# Reshaping an antibody interface with ribosomal protein bS16c

An aspartate on a strand of the target meets both chains of the starting antibody, lying against a leucine from one and pairing its charge with an arginine from the other. The target is the eukaryotic small ribosomal subunit protein bS16c, and the binder is an Fv. Every structure and outcome here reflects a prediction model's reading of the interface, with nothing measured in a lab.

Target sequence: MIKLRLKKYGRKGQPCYRIVAMDSRTKRDGRSLEELGFYNPMTDETHLKIKPIITWLKQGAQPSETVTNIFTKAKIFDQL

Starting Fv: VH: EVQLVQSGAEVKKPGSSVKVSCKASGGSDYVYIISWVRQAPGQGLEWMGGILLNNGTANYAQKFQGRVTITADESTSTAYMELSSLRSEDTAVYYCARANVLSGSLKIWGQGTLVTVSS VL: NFMLTQPHSVSESPGKTVTISCTRSSGSIRSNNVYWYQQRPGSAPTTVIYRYGYRASGVPDRFSGSIDSSSNSASLTISGLKTEDEADYYCQSYDDSLKAVVFGGGTKLTVL

In silico complex, binder last:
């Protein structure tokens, strides 16, 4: 099962996240299948790659609760 | 990395329409909103509406519903704002700005377009 | 539906400290982040404060932002005032129910 989730990115003191597609059997620090975007919780900046995200969702990938909230606000599900 | 460049100043007569363009340079496949904000002389900032550039979904402030049309051409990374039935009170600087899809924060602003409505 | 109310103007001498308030009329000030913009005459606004009081790149640390739940307000504080700080300042939040950006009325800061 493929999950879409946040993966921590960058150095200590700069909590930024990548939004990634990952196999659910992969350990937390394992390699992601594809990077789908970026989230900065300090500035609330969000960068979403529309085409890969739609493709993974159509293939049945399951977003985490946090990623679902982000996609809902960005109207990603409206484009399925 | 993204810059927003707007079309030039315009002088319009009451009752006409104006269409202002906003071109994003440094284009990206990311999802973002172009918002339109106006400022009359000596007045504050007033949000007019915004558009998701990737699919053309627009949202409008209630004050401008029915008079403003916001459109986008994704192939040229350009948003447009058209305001109809112009009145002298519509004399303002019209800004476009890139809005964050989660917060609505306006990080990147165009240079502004002065629209003067006079007879 | 809510409004953000700012004082129309504030003034203070160089080297002093000023605080500009931004009061939310209904619902909690904490429901959405508050952002602060600086606008100098003839220029587009620029961001000075992000959520949680984080300063935008290049903004001096004498600029700070805060939230006060008891007064339902956000504040921009500028210490060590300089004449270059003379500008209009706007707070901004977001109304989730209307899907709308909400600006405060703006505050003219004069440095005398």
């Amino acid at each position: 099962m493929i999950k879409l989730r946040l993966k921590k990115y960058g150095r200590k003191g700069q909590p930024c996240y990548r939004i990634v597609a990952m196999d659910s059997r992969t350990k937390r620090d394992g390699r992601s299948l594809e990077e789908l975007g970026f989230y900065n919780p300090m500035t609330d900046e969000t960068h979403l790659k529309i085409k890969p995200i739609i493709t993974w969702l159509k293939q049945g990938a399951q977003p985490s609760e946090t990623v679902t909230n982000i996609f809902t606000k960005a109207k990603i599900f409206d484009q399925l | 990395e993204v810059q927003l460049v707007q079309s030039g100043a315009e002088v319009k007569k009451p009752g006409s329409s104006v269409k202002v363009s906003c071109k994003a340079s440094g284009g990206s496949d990311y999802v973002y909103i172009i918002s339109w904000v106006r400022q009359a002389p000596g007045q504050g900032l007033e949000w007019m509406g915004g558009i998701l550039l990737n699919n053309g979904t627009a949202n409008y402030a209630q004050k401008f519903q029915g008079r403003v049309t916001i459109t986008a051409d994704e192939s040229t990374s350009t948003a447009y704002m058209e305001l109809s039935s112009l009145r002298s009170e519509d004399t303002a600087v019209y800004y476009c700005a890139r809005a964050n899809v989660l917060s609505g924060s306006l990080k990147i602003w165009g240079q502004g377009t002065l629209v003067t409505v006079s007879s | 539906n809510f409004m953000l109310t700012q004082p129309h103007s504030v003034s203070e001498s160089p080297g002093k400290t000023v605080t500009i308030s931004c009061t939310r009329s209904s619902g909690s000030i904490r429901s959405n982040n508050v952002y602060w913009y600086q606008q100098r005459p003839g220029s587009a606004p620029t961001t000075v404060i992000y959520r949680y009081g984080y300063r935008a790149s290049g903004v001096p640390d004498r600029f700070s932002g805060s939230i006060d739940s008891s007064s339902n307000s956000a504040s921009l504080t500028i210490s060590g005032l300089k004449t270059e700080d003379e500008a209009d300042y706007y707070c901004q939040s977001y109304d989730d129910s209307l899907k709308a950006v909400v600006f405060g009325g703006g505050t003219k800061l004069t440095v005398l």

Binder residues are marked HC (heavy chain) or LC (light chain), and unmarked residues belong to the target. Numbering is sequential along each chain, without an antibody numbering scheme.

At the start, HC Y30 and HC V31 lie along the target from H47 to I50. CDR-H2 reaches K75 and Q79, while CDR-H3 spans strand residues around D44 and helical residues I70, K73 and A74. The LC meets P41 through D44. Each mutant is built on the running best and compared with it.

## HC N100->F

HC N100->F, in CDR-H3, underperforms in silico and is dropped. The asparagine rests against E45, but the phenylalanine cannot be placed reliably. A ring may be too bulky beside this polar strand, though there are no dependable new contacts to confirm that.

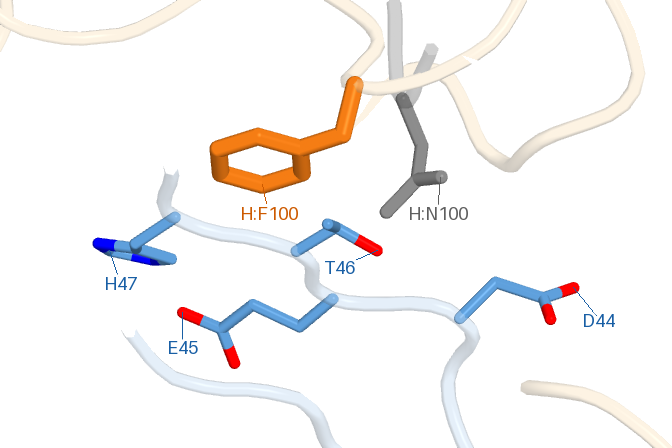
HC N100->F is shown with the old side chain in gray, the new one in orange, and target D44, E45, T46 and H47 in blue. Each close-up shows one of several predicted models, with close polar atoms joined by dashes; only those that persist from model to model count as bonds in the text.

## HC N55->S

With HC N55->S in CDR-H2, the mutant roughly ties the running best. Serine touches Q79 just as asparagine does, suggesting that one small polar group can stand in for another. Elsewhere, LC Y35 gains a hydrogen bond to D44 while CDR-H3 loses contact with D44 and E45. The asparagine stays.

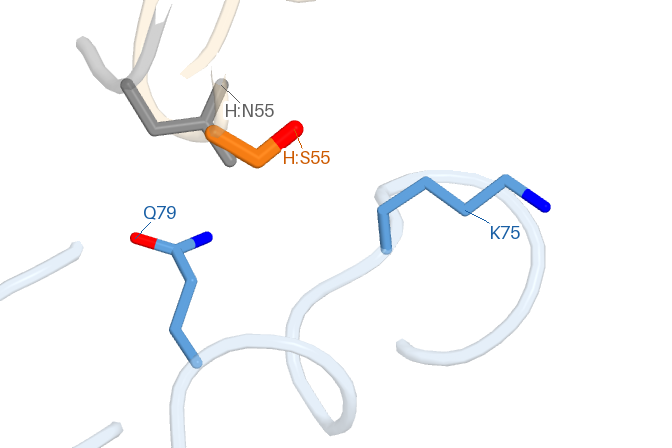
HC N55->S appears beside target K75 and Q79.

## LC R51->K

The CDR-L2 change LC R51->K makes little difference in silico and is not kept. Lysine preserves the arginine's hydrogen bond to the P41 backbone and still touches D44, but gives up the salt bridge and the contacts with M42 and T43. That salt bridge seems dispensable, although a new bond from LC Y35 to D44 may compensate.

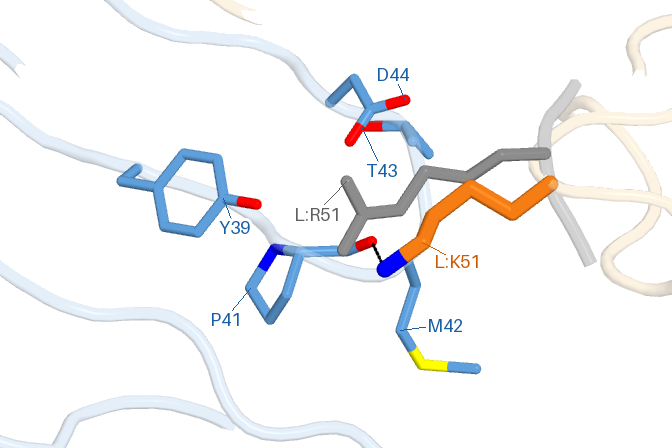
LC R51->K is drawn with target Y39, P41, M42, T43 and D44.

## LC K99->E

Reversing a charge in CDR-L3 with LC K99->E leaves performance about level. The lysine only grazes K75, whereas glutamate forms a salt bridge with it. Opposite charges suit each other, but pairing them costs some hydration, which may cancel the benefit. The starting design remains the running best.

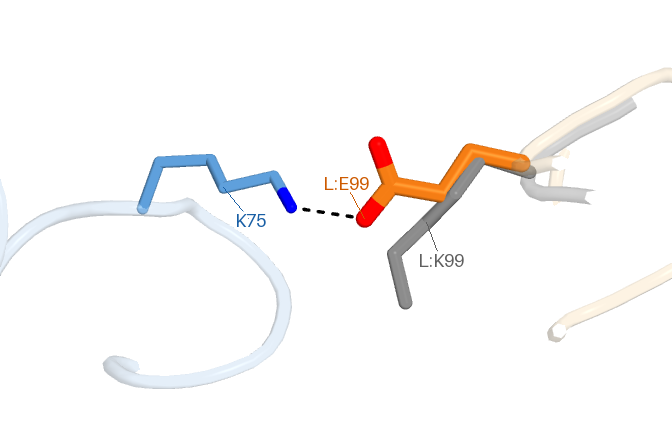
LC K99->E is shown near target K75.

## HC V31->K + HC V101->W

The double mutant HC V31->K + HC V101->W underperforms in silico and is set aside. In CDR-H1, HC V31 shares a backbone hydrogen bond with L48 and nestles against L48 and I50; in CDR-H3, HC V101 touches A74. Neither replacement has a trustworthy modelled position. A charge among hydrophobic residues or a large ring in a valine's space could each be responsible, and this mutant cannot separate them.

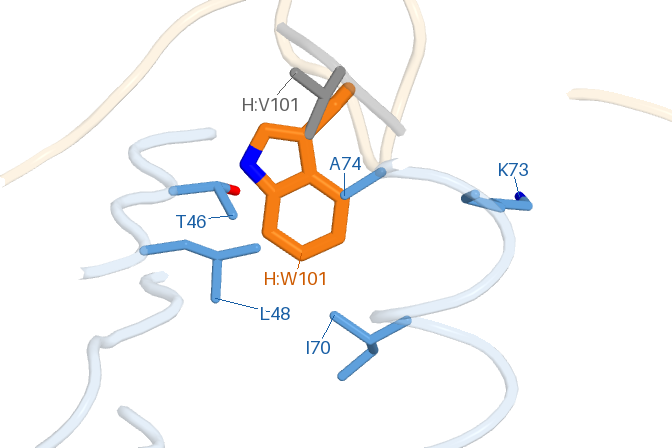
HC V101->W is shown with target T46, L48, I70, K73 and A74.

## HC Y30->F

In CDR-H1, HC Y30->F underperforms the running best in silico, so tyrosine stays. The tyrosine lies along H47, L48 and K49, while the phenylalanine's placement is uncertain. Only a hydroxyl distinguishes them, and it has no identified hydrogen bond to the target, so the contacts leave this loss unexplained.

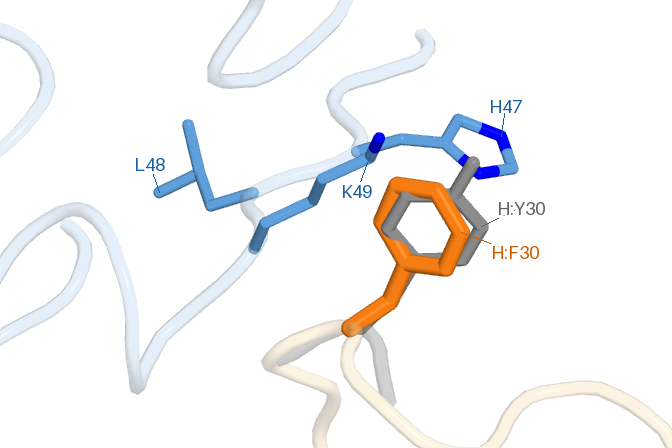
HC Y30->F appears alongside target H47, L48 and K49.

## HC L52->F + HC G104->H

Together, HC L52->F + HC G104->H outperform the starting design in silico and give a new running best. In CDR-H2, leucine touches only K75, whereas phenylalanine covers A74 too. A broad ring plausibly suits the alanine's methyl group and the lysine's hydrocarbon stem.

In CDR-H3, neither the glycine nor the histidine holds a lasting target contact. Elsewhere, HC N55 gains a hydrogen bond to the K75 backbone and HC N100 gains one to T46, while some contact with M42, D44 and E45 fades. The histidine could act through loop shape, so the credit belongs to the pair.

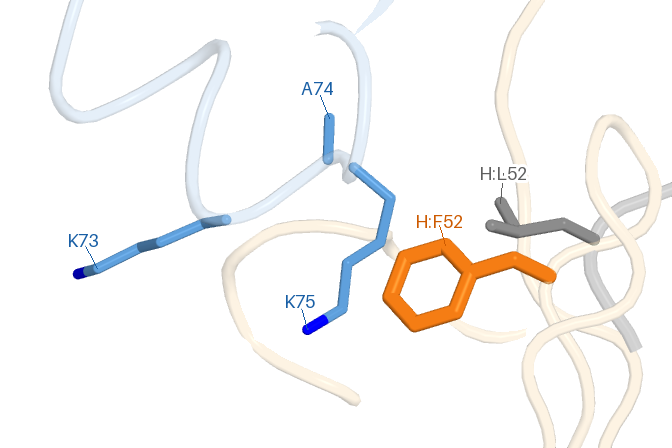
HC L52->F is drawn with target K73, A74 and K75.

## LC R51->W

LC R51->W performs on a par with the running best and is not carried forward. In this background the arginine simply leans on P41, and tryptophan has no persistent target contact. HC N100 picks up a hydrogen bond to D44. As with lysine earlier, the result suggests that little depends on this LC side chain.

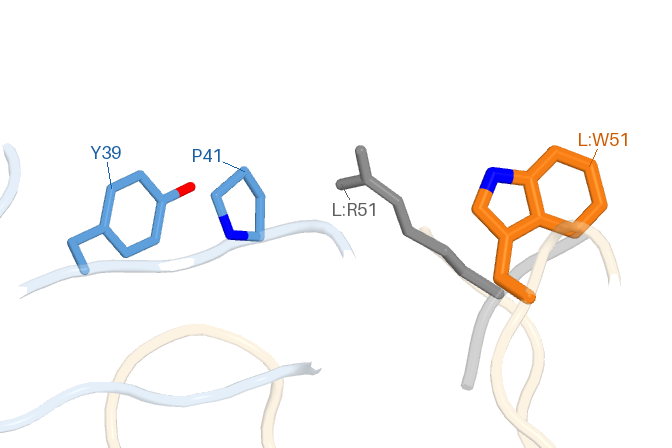
LC R51->W is shown with target Y39 and P41.

## HC N54->H

The mutant carrying HC N54->H in CDR-H2 outperforms in silico and becomes the running best. Asparagine touches Q79 and hydrogen-bonds to it. Histidine keeps a bond to Q79 through its backbone and also reaches I50. The likely advantage is a flat ring that can cover a hydrophobic side chain while remaining comfortable near water.

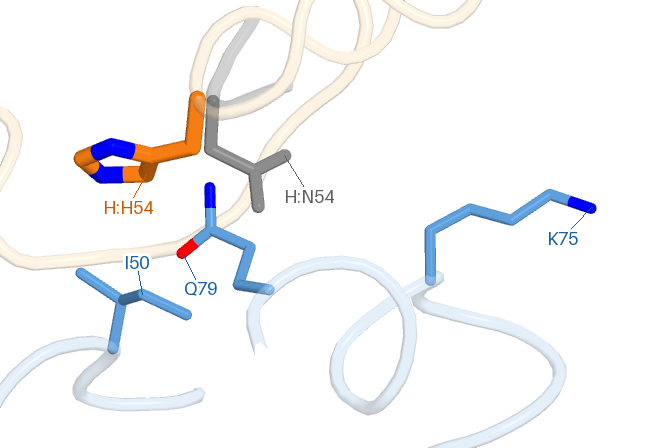
HC N54->H appears with target I50, K75 and Q79.

## LC L98->V

Shortening a CDR-L3 side chain with LC L98->V has essentially no effect in silico. Neither leucine nor valine engages the target consistently, so there is apparently little to gain or lose from this conservative swap. The running best keeps its leucine.

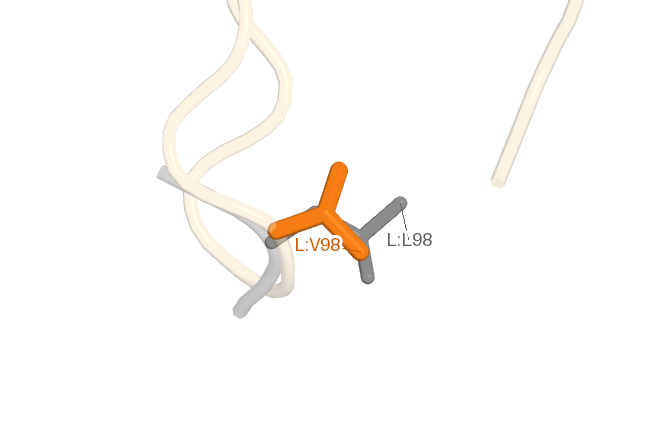
LC L98->V is shown with no target residue near enough to draw.

## HC N100->Y

HC N100->Y underperforms in silico, leaving the running best in place. By now the asparagine hydrogen-bonds to T46 and the D44 backbone. Tyrosine instead touches and bonds to E45, and the bonds from HC S103 and HC S105 to D44 disappear despite new contacts there. Taken with the phenylalanine result, this suggests that an aromatic ring disturbs the fit of CDR-H3 along the strand.

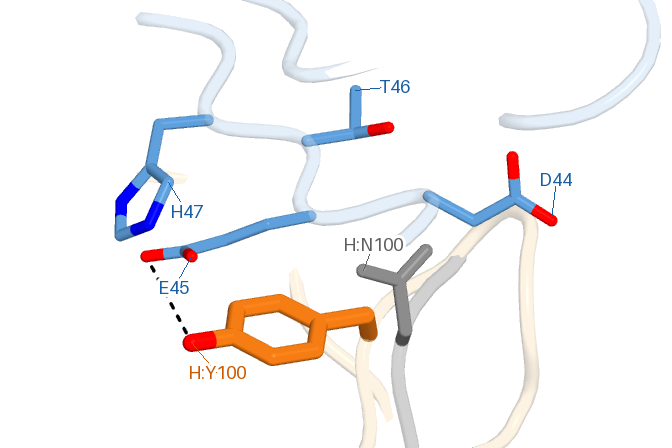
HC N100->Y is drawn beside target D44, E45, T46 and H47.

## HC L102->W

With HC L102->W in CDR-H3, the design underperforms by a wide margin in silico, and the change is discarded. Leucine fits among T46, I70 and K73. Tryptophan still touches I70 and K73 and adds hydrogen bonds to D44 and K73, but loses T46, while HC S103 and HC S105 lose their bonds to D44. Its bulk probably displaces the loop, showing why a residue's new contacts must be weighed against its neighbours' losses.

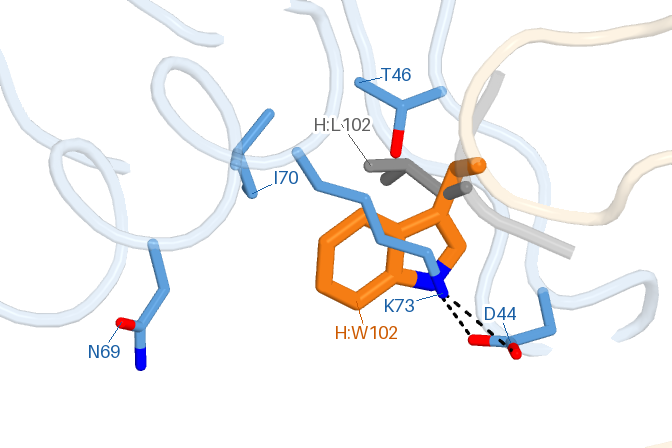
HC L102->W is shown among target D44, T46, N69, I70 and K73.

## HC N100->T + LC Y50->Q

The pair HC N100->T + LC Y50->Q comes out about even, and neither change is kept. Threonine bonds to D44 and rests against it, but lacks the asparagine's bond to T46. In the LC framework, glutamine touches T43 where tyrosine touched D44. A small polar residue seems easier to accommodate than a ring at HC position 100, although the two changes could offset each other.

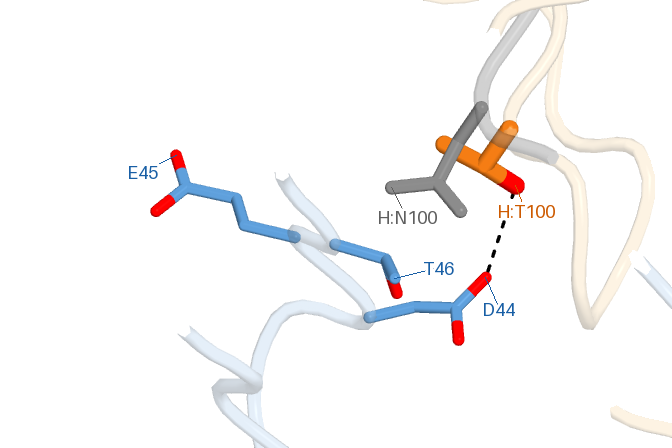
HC N100->T appears with target D44, E45 and T46.

## HC S105->D

In CDR-H3, HC S105->D roughly matches the running best and is not adopted. Serine hydrogen-bonds to D44, whereas aspartate makes no stable contact, as might be expected between like charges. HC S103 also loses its bond to D44, and HC N100 shifts its contacts to E45 and T46. Losing the serine bonds is therefore unlikely to explain the earlier setbacks by itself.

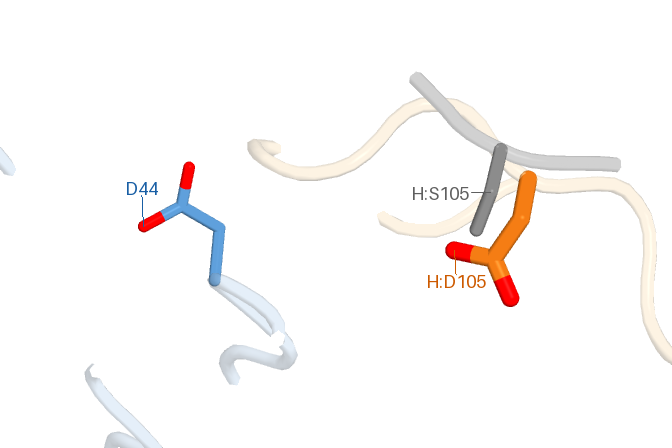
HC S105->D is shown near target D44.

## HC F52->I

The CDR-H2 change HC F52->I underperforms in silico, so phenylalanine is retained. Isoleucine keeps K75 but loses A74, reproducing the contact pattern of the original leucine. Because HC H104 is present on both sides of this comparison, the result supports a contribution from the ring itself, probably through its wider coverage.

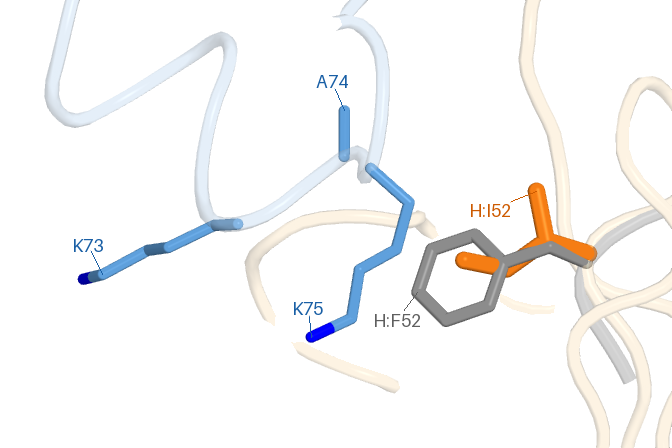
HC F52->I is drawn with target K73, A74 and K75.

## HC L102->K

Introducing a charge with HC L102->K yields a mutant that underperforms in silico. Lysine forms a salt bridge with D44 and a hydrogen bond to Y39, but abandons the leucine's contacts with T46, I70 and K73. Alongside the tryptophan result, this implies that added polar bonds cannot replace a snug aliphatic fit here. Leucine stays.

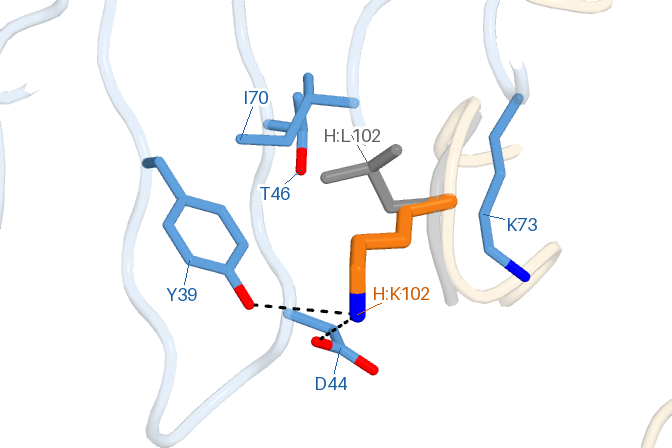
HC L102->K appears among target Y39, D44, T46, I70 and K73.

## HC N55->F

HC N55->F outperforms the running best in silico and is carried forward. Asparagine bonds to the K75 backbone and touches Q79; phenylalanine spreads across I50, K75, I76 and Q79. The K75 bond is lost, as is the backbone bond from HC H54 to Q79. Covering the hydrophobic isoleucines probably outweighs those losses, which also fits the lack of gain from serine at this position.

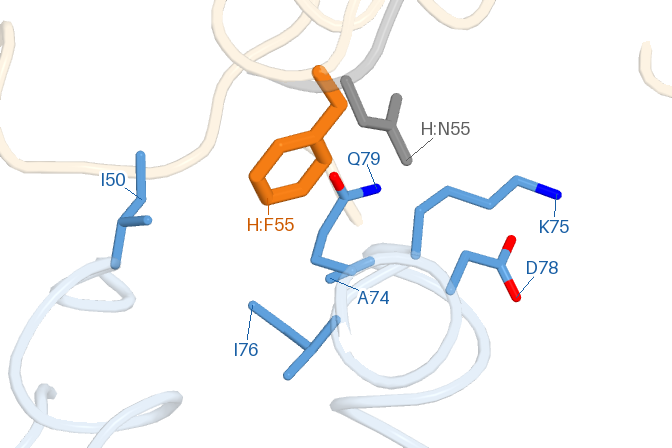
HC N55->F is shown with target I50, A74, K75, I76, D78 and Q79.

## The resulting design

The overall best carries HC L52->F + HC N54->H + HC N55->F + HC G104->H, with the LC unchanged. It far outperforms the starting design in silico, though confidence in its predicted interface is only moderate.

Final Fv: VH: EVQLVQSGAEVKKPGSSVKVSCKASGGSDYVYIISWVRQAPGQGLEWMGGIFLHFGTANYAQKFQGRVTITADESTSTAYMELSSLRSEDTAVYYCARANVLSHSLKIWGQGTLVTVSS VL: NFMLTQPHSVSESPGKTVTISCTRSSGSIRSNNVYWYQQRPGSAPTTVIYRYGYRASGVPDRFSGSIDSSSNSASLTISGLKTEDEADYYCQSYDDSLKAVVFGGGTKLTVL

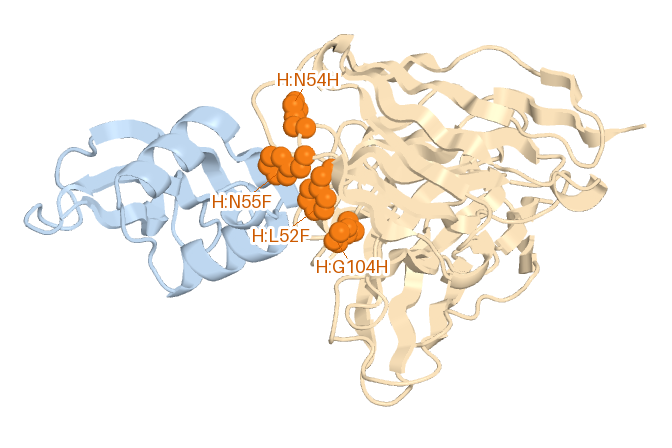
The whole final complex shows the target in pale blue, the binder in pale orange, and side chains that differ from the start as orange spheres.

## What this target wants from a binder

The predictions favor rings in CDR-H2, facing the surface formed by I50, A74, K75, I76 and Q79: phenylalanine at HC positions 52 and 55, and histidine at HC position 54. HC H104 accompanies them, but its own contribution is untested.

In CDR-H3, they favor a medium aliphatic side chain, HC L102, against T46, I70 and K73, and a small polar one at HC position 100 beside D44. In CDR-H1, HC Y30 is preferred over phenylalanine. HC V31 and HC V101 supply compact hydrophobic contacts and look worth keeping, though they are only tested together.

The changes to avoid are aromatic rings at HC position 100, tryptophan or lysine at HC position 102, and loss of the ring at HC position 52. The LC changes tried make little difference, and no mutant that adds a salt bridge comes out ahead. Predicted binding improves when CDR-H2 covers more nonpolar surface and the close fit of CDR-H1 and CDR-H3 is preserved.